Point mutations in a nanobody against YjbR

The target is the YjbR protein from Actinomycetes, possibly just one domain of it.

Target sequence: MPSFADVAALALELPGTEEGVRYGHRTWQVGGKVYAWERPFSKADIKRFGSTAPPSGPVLAVSVADLGEKEAVLAAGDDAFFTIPHFDGYAAVLVELDRVGTDALREALEEAWACVAPAEAVAAHLRTHRASGGGGASA

Starting nanobody (numbered sequentially, like the target): QVQLQESGGGLVQAGGSLRLSCAASGNTAGIADMGWYRQAPGKEREFVAGIFVGYPGYADSVKGRFTISRDNAKNTVYLQMNSLKPEDTAVYYCAAAPFGSTTDYWGQGTQVTVSS

Backbone model:
């Protein structure tokens, strides 16, 4: 089961990624742009779940390319990926770490990183990962 | 192209209260984060309280005494400061950032002075 330690390990393998803290929350960023962060639920978020139980495990937020991609990710049927009303209008999705597979987490982090990383770095990274069976985890 | 205008600072006795306001203007459509930092003489600027993509956070030194809130329609963040101590004396700076940015826009600062 992925943890935030696993998130950190996967994120730090992506070129130029730095771990930071922003407003008390652990972040992963490249080139001054955050692409993944810890996102626990506020009291307001919990109220908006109403009678539905909110996810109880650790929650990660990741950037996506745009709102169309957000809809596609949410429609793909992997219930580890979700959103909340506070994220309406933001190109990001939430990931329930207790439910996401390691391969899906790695792909989500690589795609989030690619949303904000310099185009040169993205192109270089893709060239080194064109081999069959390659994942986005190596530098 | 975001301008931040702070108000509400001043002189107050220990144990008193102040309410700071910070209004954002200009190209505010993408602002996801707003908050407050402070800098006392001879010290580094430190985080006080902020709202990070809808989630409020507080420095340990102010938890239970300060409350942050945001009016998204006005692009304004408020800091209610209760039970003020001389140690809270500082210039308080408003900060704001677009979604995903780690580079904040900064206000000019407002002085808060807490006398014993």
């Amino acid at each position: 089961m992925p943890s935030f330690a696993d998130v950190a390990a996967l994120a730090l393998e992506l070129p130029g990624t730095e771990e930071g803290v922003r407003y008390g929350h652990r972040t992963w960023q490249v080139g001054g742009k955050v692409y993944a962060w810890e996102r626990p639920f506020s009291k307001a978020d919990i109220k908006r779940f109403g009678s539905t139980a909110p996810p109880s495990g650790p929650v990660l937020a990741v950037s996506v390319a745009d709102l169309g991609e957000k809809e596609a990710v949410l429609a793909a049927g992997d219930d580890a990926f979700f959103t909340i009303p506070h994220f309406d209008g933001y190109a990001a999705v939430l990931v329930e770490l207790d439910r996401v597979g390691t391969d899906a987490l790695r792909e989500a982090l690589e795609e989030a990183w690619a949303c904000v990383a310099p185009a040169e770095a993205v192109a270089a990274h893709l060239r080194t990962h064109r081999a069959s069976g390659g994942g986005g985890a190596s530098a | 192209q975001v301008q931040l205008q702070e108000s509400g600072g001043g002189l107050v006795q220990a144990g008193g209260s102040l309410r700071l306001s910070c209004a954002a203007s200009g190209n505010t459509a993408g602002i996801a984060d707003m908050g407050w930092y402070r800098q006392a003489p001879g010290k580094e600027r430190e985080f006080v309280a902020g709202i990070f993509v809808g989630y409020p956070g507080y420095a340990d030194s102010v938890k239970g005494r300060f409350t942050i809130s945001r009016d998204n329609a006005k692009n304004t963040v408020y800091l209610q400061m209760n039970s003020l101590k001389p140690e809270d004396t500082a210039v308080y700076y408003c900060a704001a950032a677009p979604f995903g940015s780690t580079t904040d826009y900064w206000g000019q600062g407002t002085q808060v002075t807490v006398s014993s």

All structures and binding effects here were computed rather than measured, so they may not hold in an experiment.

The first design made the mutation Y55->E in CDR2, where the tyrosine lay against the target's H25, R39, P40, F41 and S42. It scored above the starting nanobody and became the parent. The glutamate gave up F41 but formed a salt bridge with the target's R39 and a hydrogen bond to the S42 backbone. These polar bonds probably outweighed both the lost ring and the nearby negative charge of the target's D45.

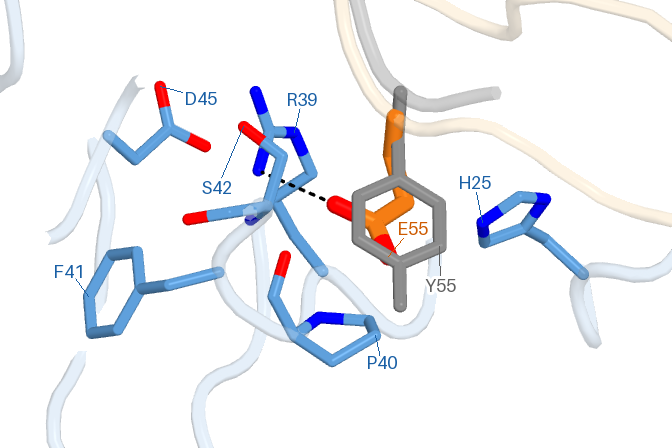
Y55->E beside target H25, R39, P40, F41, S42 and D45, with the old side chain gray, the new one orange and the target's residues blue. Dashes in these pictures mark polar contacts in a single prediction; the text counts only contacts that most of the models share.

E55->K reversed the charge of the residue now paired with the target's R39. This design was expected to be a far weaker binder than the parent. It had no reliable predicted binding mode, so new contacts could not be read, but a lysine would plausibly be repelled by R39. E55 stayed.

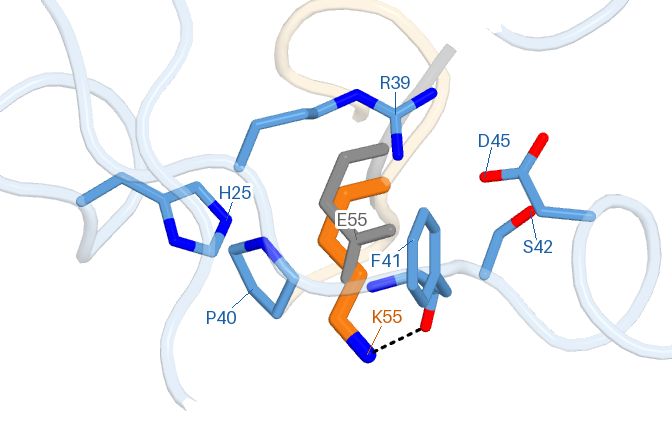
E55->K with target H25, R39, P40, F41, S42 and D45.

In CDR3, S101->V replaced a serine that hydrogen-bonded through its backbone to the target's R22. The design scored below the parent. Valine only grazed the target's R22 and G32, the hydrogen bond was gone, and the binder's neighboring T102 lost touch with target Q29. A branched side chain may have nudged the loop out of position.

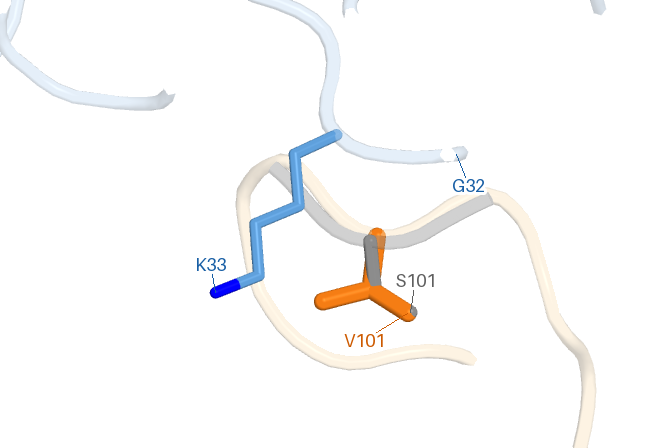
S101->V near target G32 and K33.

F52->Y added a hydroxyl to a CDR2 ring that sat among the target's R22, Y23, H25, T27 and W37. The result fell far below the parent, and the complex could not be modelled with confidence. One possibility is that this enclosed spot had neither room nor a bonding partner for the hydroxyl.

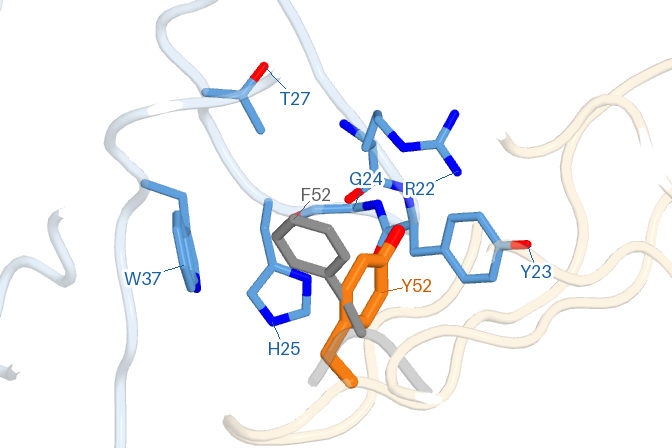
F52->Y laid onto the parent's pose, with target R22, Y23, G24, H25, T27 and W37.

F52->D swapped the same ring, with the same five target neighbors, for a short acid. A much weaker binder was predicted, and no dependable pose emerged. Aspartate would remove most of the nonpolar surface facing the target's W37 and put a charge where it would be costly to shed water. The parent kept F52.

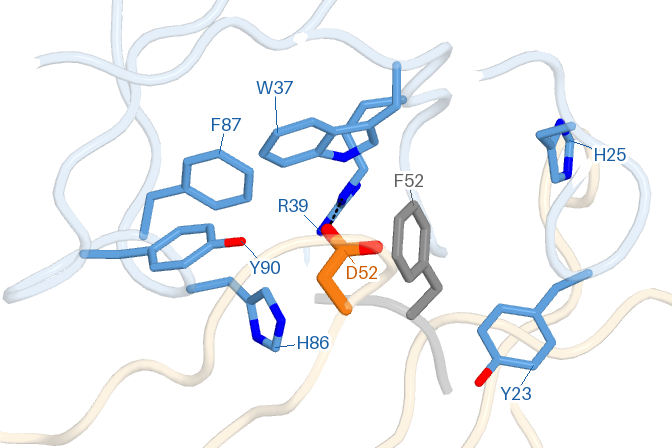
F52->D with target Y23, H25, W37, R39, H86, F87 and Y90.

T102->V exchanged a hydroxyl for a methyl in CDR3. The threonine touched the target's R22, Q29, G32 and K33, with hydrogen bonds from its backbone to R22 and G32 and from its side chain to the G32 backbone. This design scored below the parent. Valine kept only the contact and backbone pairing with G32. Since the two residues have nearly the same shape, the hydroxyl was probably what held this stretch in place.

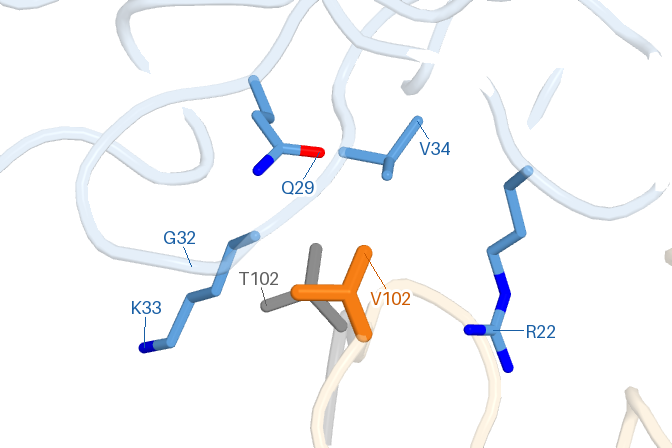
T102->V with target R22, Q29, G32, K33 and V34.

Back in CDR2, V53->W enlarged a residue that rested against the target's W37, F87 and Y90 and bonded to R39 through its backbone. The design was expected to bind more weakly than the parent. Tryptophan kept all those contacts, but three others disappeared: binder A32 with target Y90, binder F99 with target W37, and the salt bridge from binder D33 to target R22. The bulk seemed to displace its neighbors without gaining a new partner.

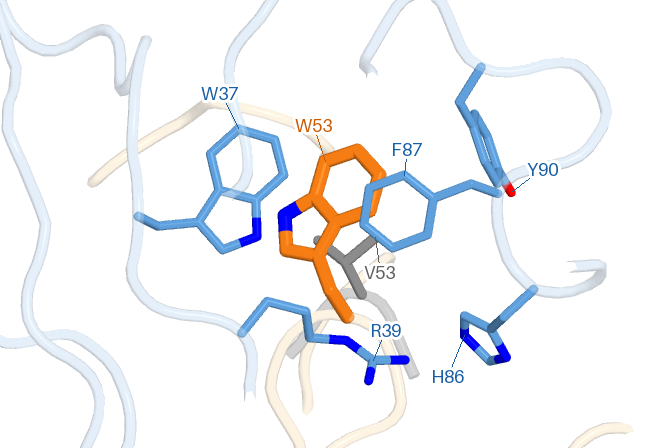
V53->W with target W37, R39, H86, F87 and Y90.

A95->R put a long, charged side chain at the base of CDR3, where alanine just brushed the target's Y23. It scored far below the parent. Arginine found no consistent partner on the target. The binder's D33 traded its R22 salt bridge and Y23 packing for a hydrogen bond to Y23, and target H25 lost binder F52 while gaining a bond to E55. The harm was probably indirect, through crowding of the surrounding binder residues.

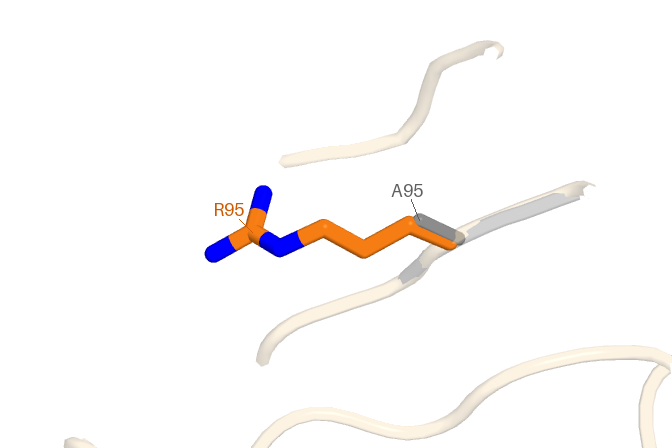
A95->R with the old binder laid onto the new pose and no target residue close enough to draw.

F52->M put a flexible, nonpolar chain in place of the ring among the target's R22, Y23, H25, T27 and W37. This one scored above the parent and was carried forward along with E55. Methionine itself touched less, mainly H25 and W37, and the binder's D33 lost its salt bridge to R22. However, the binder's F47 now reached target G24, A95 settled against Y23, and the A96 backbone hydrogen-bonded to Y23. A slimmer side chain may have let the target's Y23 loop sit closer while keeping the site nonpolar.

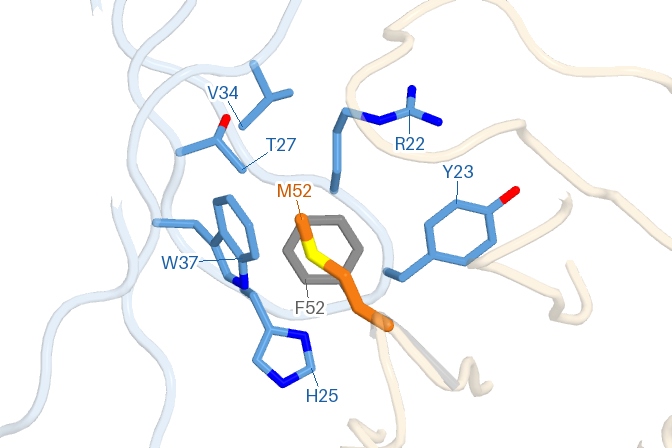
F52->M with target R22, Y23, H25, T27, V34 and W37.

In CDR1, A32->L lengthened a side chain that leaned on the target's Y90. The design was expected to be a much weaker binder than the new parent. Leucine still touched Y90, but the binder's F99 no longer did, and its T102 lost target K33. Leucine likely took space that CDR3 needed.

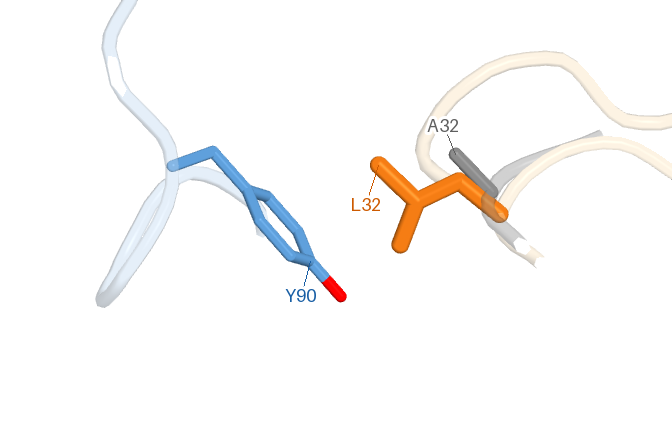
A32->L beside target Y90.

Next door, D33->E added one methylene to an acid that lay against the target's Y23. It scored far below the parent. Glutamate did form a salt bridge with the target's R22, and the binder's M52 picked up R22 and Y23. But M52 lost H25, binder F47 lost G24 and binder A95 lost Y23. The longer acid apparently disturbed the fit around the target's Y23 loop, and the salt bridge did not make up for it.

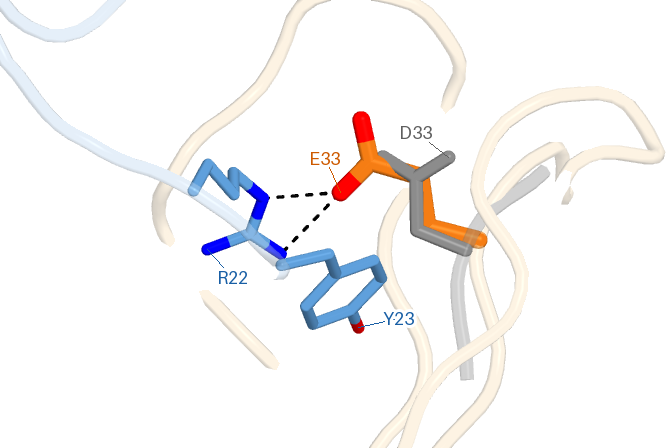
D33->E with target R22 and Y23.

V53->D placed an acid where valine met the target's F87 and Y90 and bonded through its backbone to R39. A far weaker binder was predicted. The pose shifted, with aspartate forming a salt bridge to the target's R39, bonding to S42, touching H86 and lying near the like-charged D45. The nanobody's framework gained contacts around target V21, but its A32, M52 and E55 lost Y90, W37 and H25, respectively. The target's aromatic patch probably needed a nonpolar partner here.

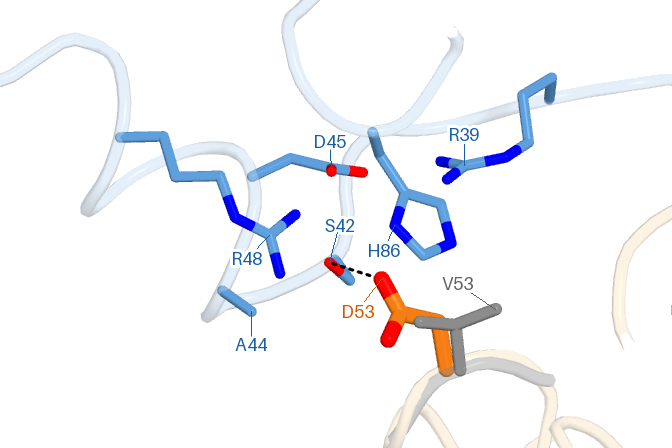
V53->D with the old binder laid onto the new pose, showing target R39, S42, A44, D45, R48 and H86.

G54->S gave a side chain to a CDR2 glycine that only skimmed the target's R39, S42 and H86. The design came in below the parent. Serine hydrogen-bonded to R39 and met H86, but the backbone bond from binder V53 to R39 was lost. One bond replaced another, perhaps at the cost of a loop shape that glycine adopts more easily.

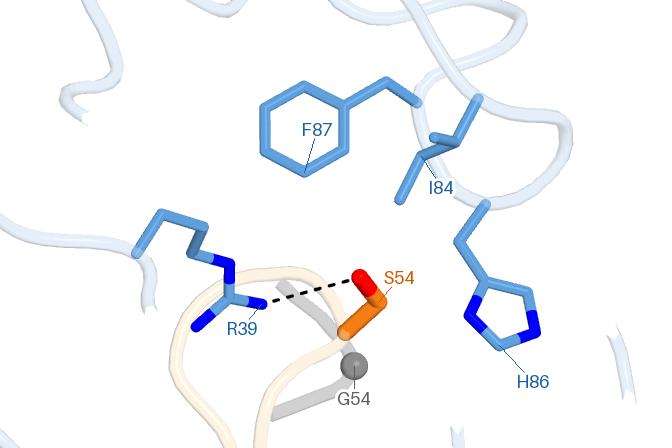
G54->S with target R39, I84, H86 and F87.

G57->N changed another CDR2 glycine, which made only light contact with the target's Y23 and H25. It scored about level with the parent, so G57 was retained. Asparagine bonded to the target's backbone at Y23 and G24 and rested against H25. Meanwhile, the binder's E55 gained a bond to H25 but lost its R39 salt bridge and its bond to S42. Gains and losses seem to have cancelled.

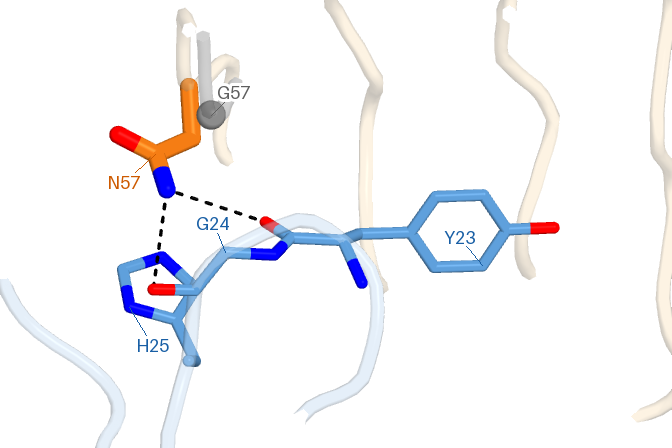
G57->N with target Y23, G24 and H25.

A32->V tried a branched side chain at the CDR1 alanine facing the target's Y90. This design was expected to be a weaker binder than the parent. Valine kept the Y90 contact, while the binder's F99 lost target A92. The penalty was smaller than with leucine, but both mutations disturbed F99, suggesting little spare room beyond a methyl group.

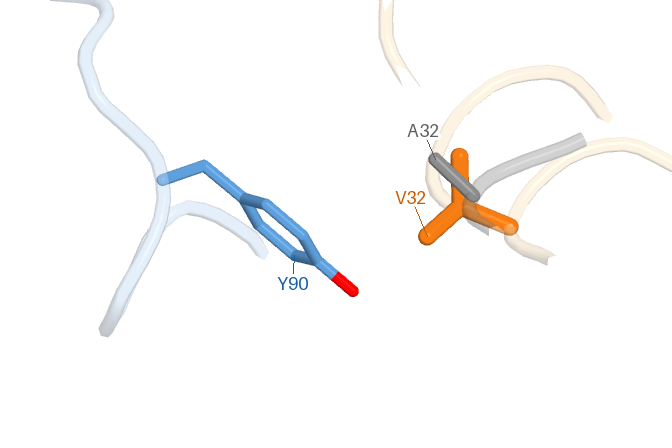
A32->V beside target Y90.

T102->K replaced the CDR3 threonine that bonded to the target's R22 and G32 and touched Q29 and K33. It scored far below the parent. Lysine kept Q29 and the backbone pairing with G32, but lost the side-chain bond and both R22 and K33. Despite gains elsewhere, including a salt bridge from binder D33 to R22, the contacts with target Y23 and G24 that had arrived with M52 vanished. Like valine, lysine lacked the hydroxyl, and its charge near R22 and K33 may have added to the cost.

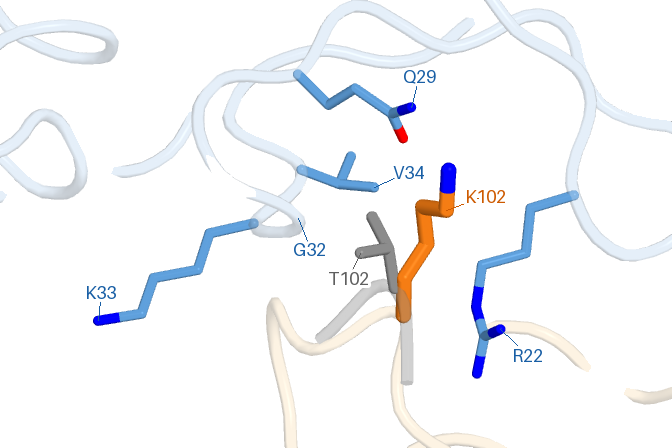
T102->K with target R22, Q29, G32, K33 and V34.

E55->S shortened and neutralized the CDR2 glutamate, which formed a salt bridge with the target's R39, bonded to the S42 backbone and touched H25 and P40, close to D45. The design was expected to be a far stronger binder and became the parent. Serine hydrogen-bonded to the target's H25 through both backbone and side chain, bonded to the P40 backbone and still touched R39, while the binder's P56 came to rest on target S42. A small neutral residue probably let the loop sit closer without opposing either R39 or D45, which would explain why it outdid tyrosine, glutamate and lysine.

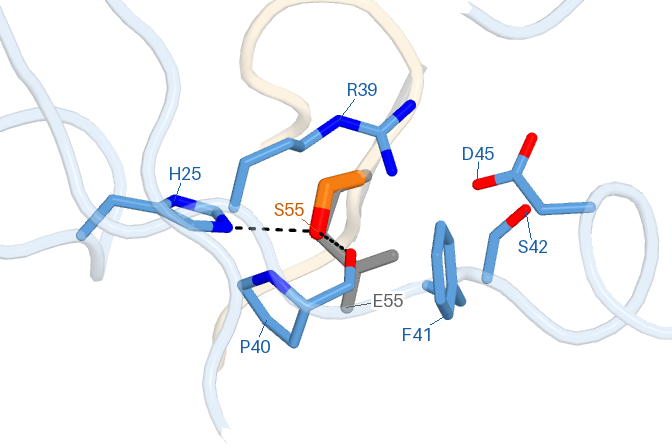
E55->S with target H25, R39, P40, F41, S42 and D45.

That design was the best overall. It differed from the starting nanobody by F52->M and Y55->S, scored far above it, and had a confidently predicted interface.

Final sequence: QVQLQESGGGLVQAGGSLRLSCAASGNTAGIADMGWYRQAPGKEREFVAGIMVGSPGYADSVKGRFTISRDNAKNTVYLQMNSLKPEDTAVYYCAAAPFGSTTDYWGQGTQVTVSS

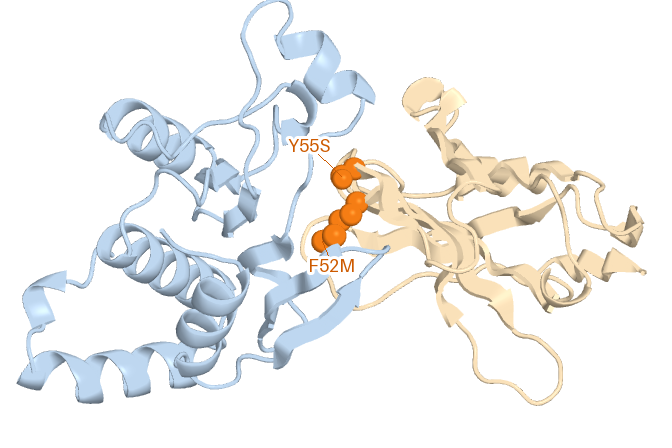
The final complex, with the target pale blue, the binder pale orange and the side chains that differ from the start as orange spheres.

For this target, the predictions favor a close fit from modestly sized side chains. In the binder's CDR2, that means flexible, nonpolar methionine at 52 against target H25 and W37, compact valine at 53 against F87 and Y90, glycine at 54, and small, neutral serine at 55 bonding to H25 and P40. In CDR3, they favor serine at 101 and threonine at 102, holding the target's R22 and G32. Binder A32 is best left small beside target Y90, as are D33 and A95 beside Y23. The binder's F47, F99, G100 and D104 also carried the modelled interface, meeting target Y23, the W37 and Y90 patch, the V34 backbone and R22, respectively, but none was varied.

The predictions argue against extra bulk at binder positions 32, 33, 53 and 95, tyrosine at 52, an acid at 52 or 53, and lysine at 55 or 102. They also caution against chasing salt bridges: the new ones at 33 and 53 came with far weaker predicted binding, and the best design gave up the one at 55.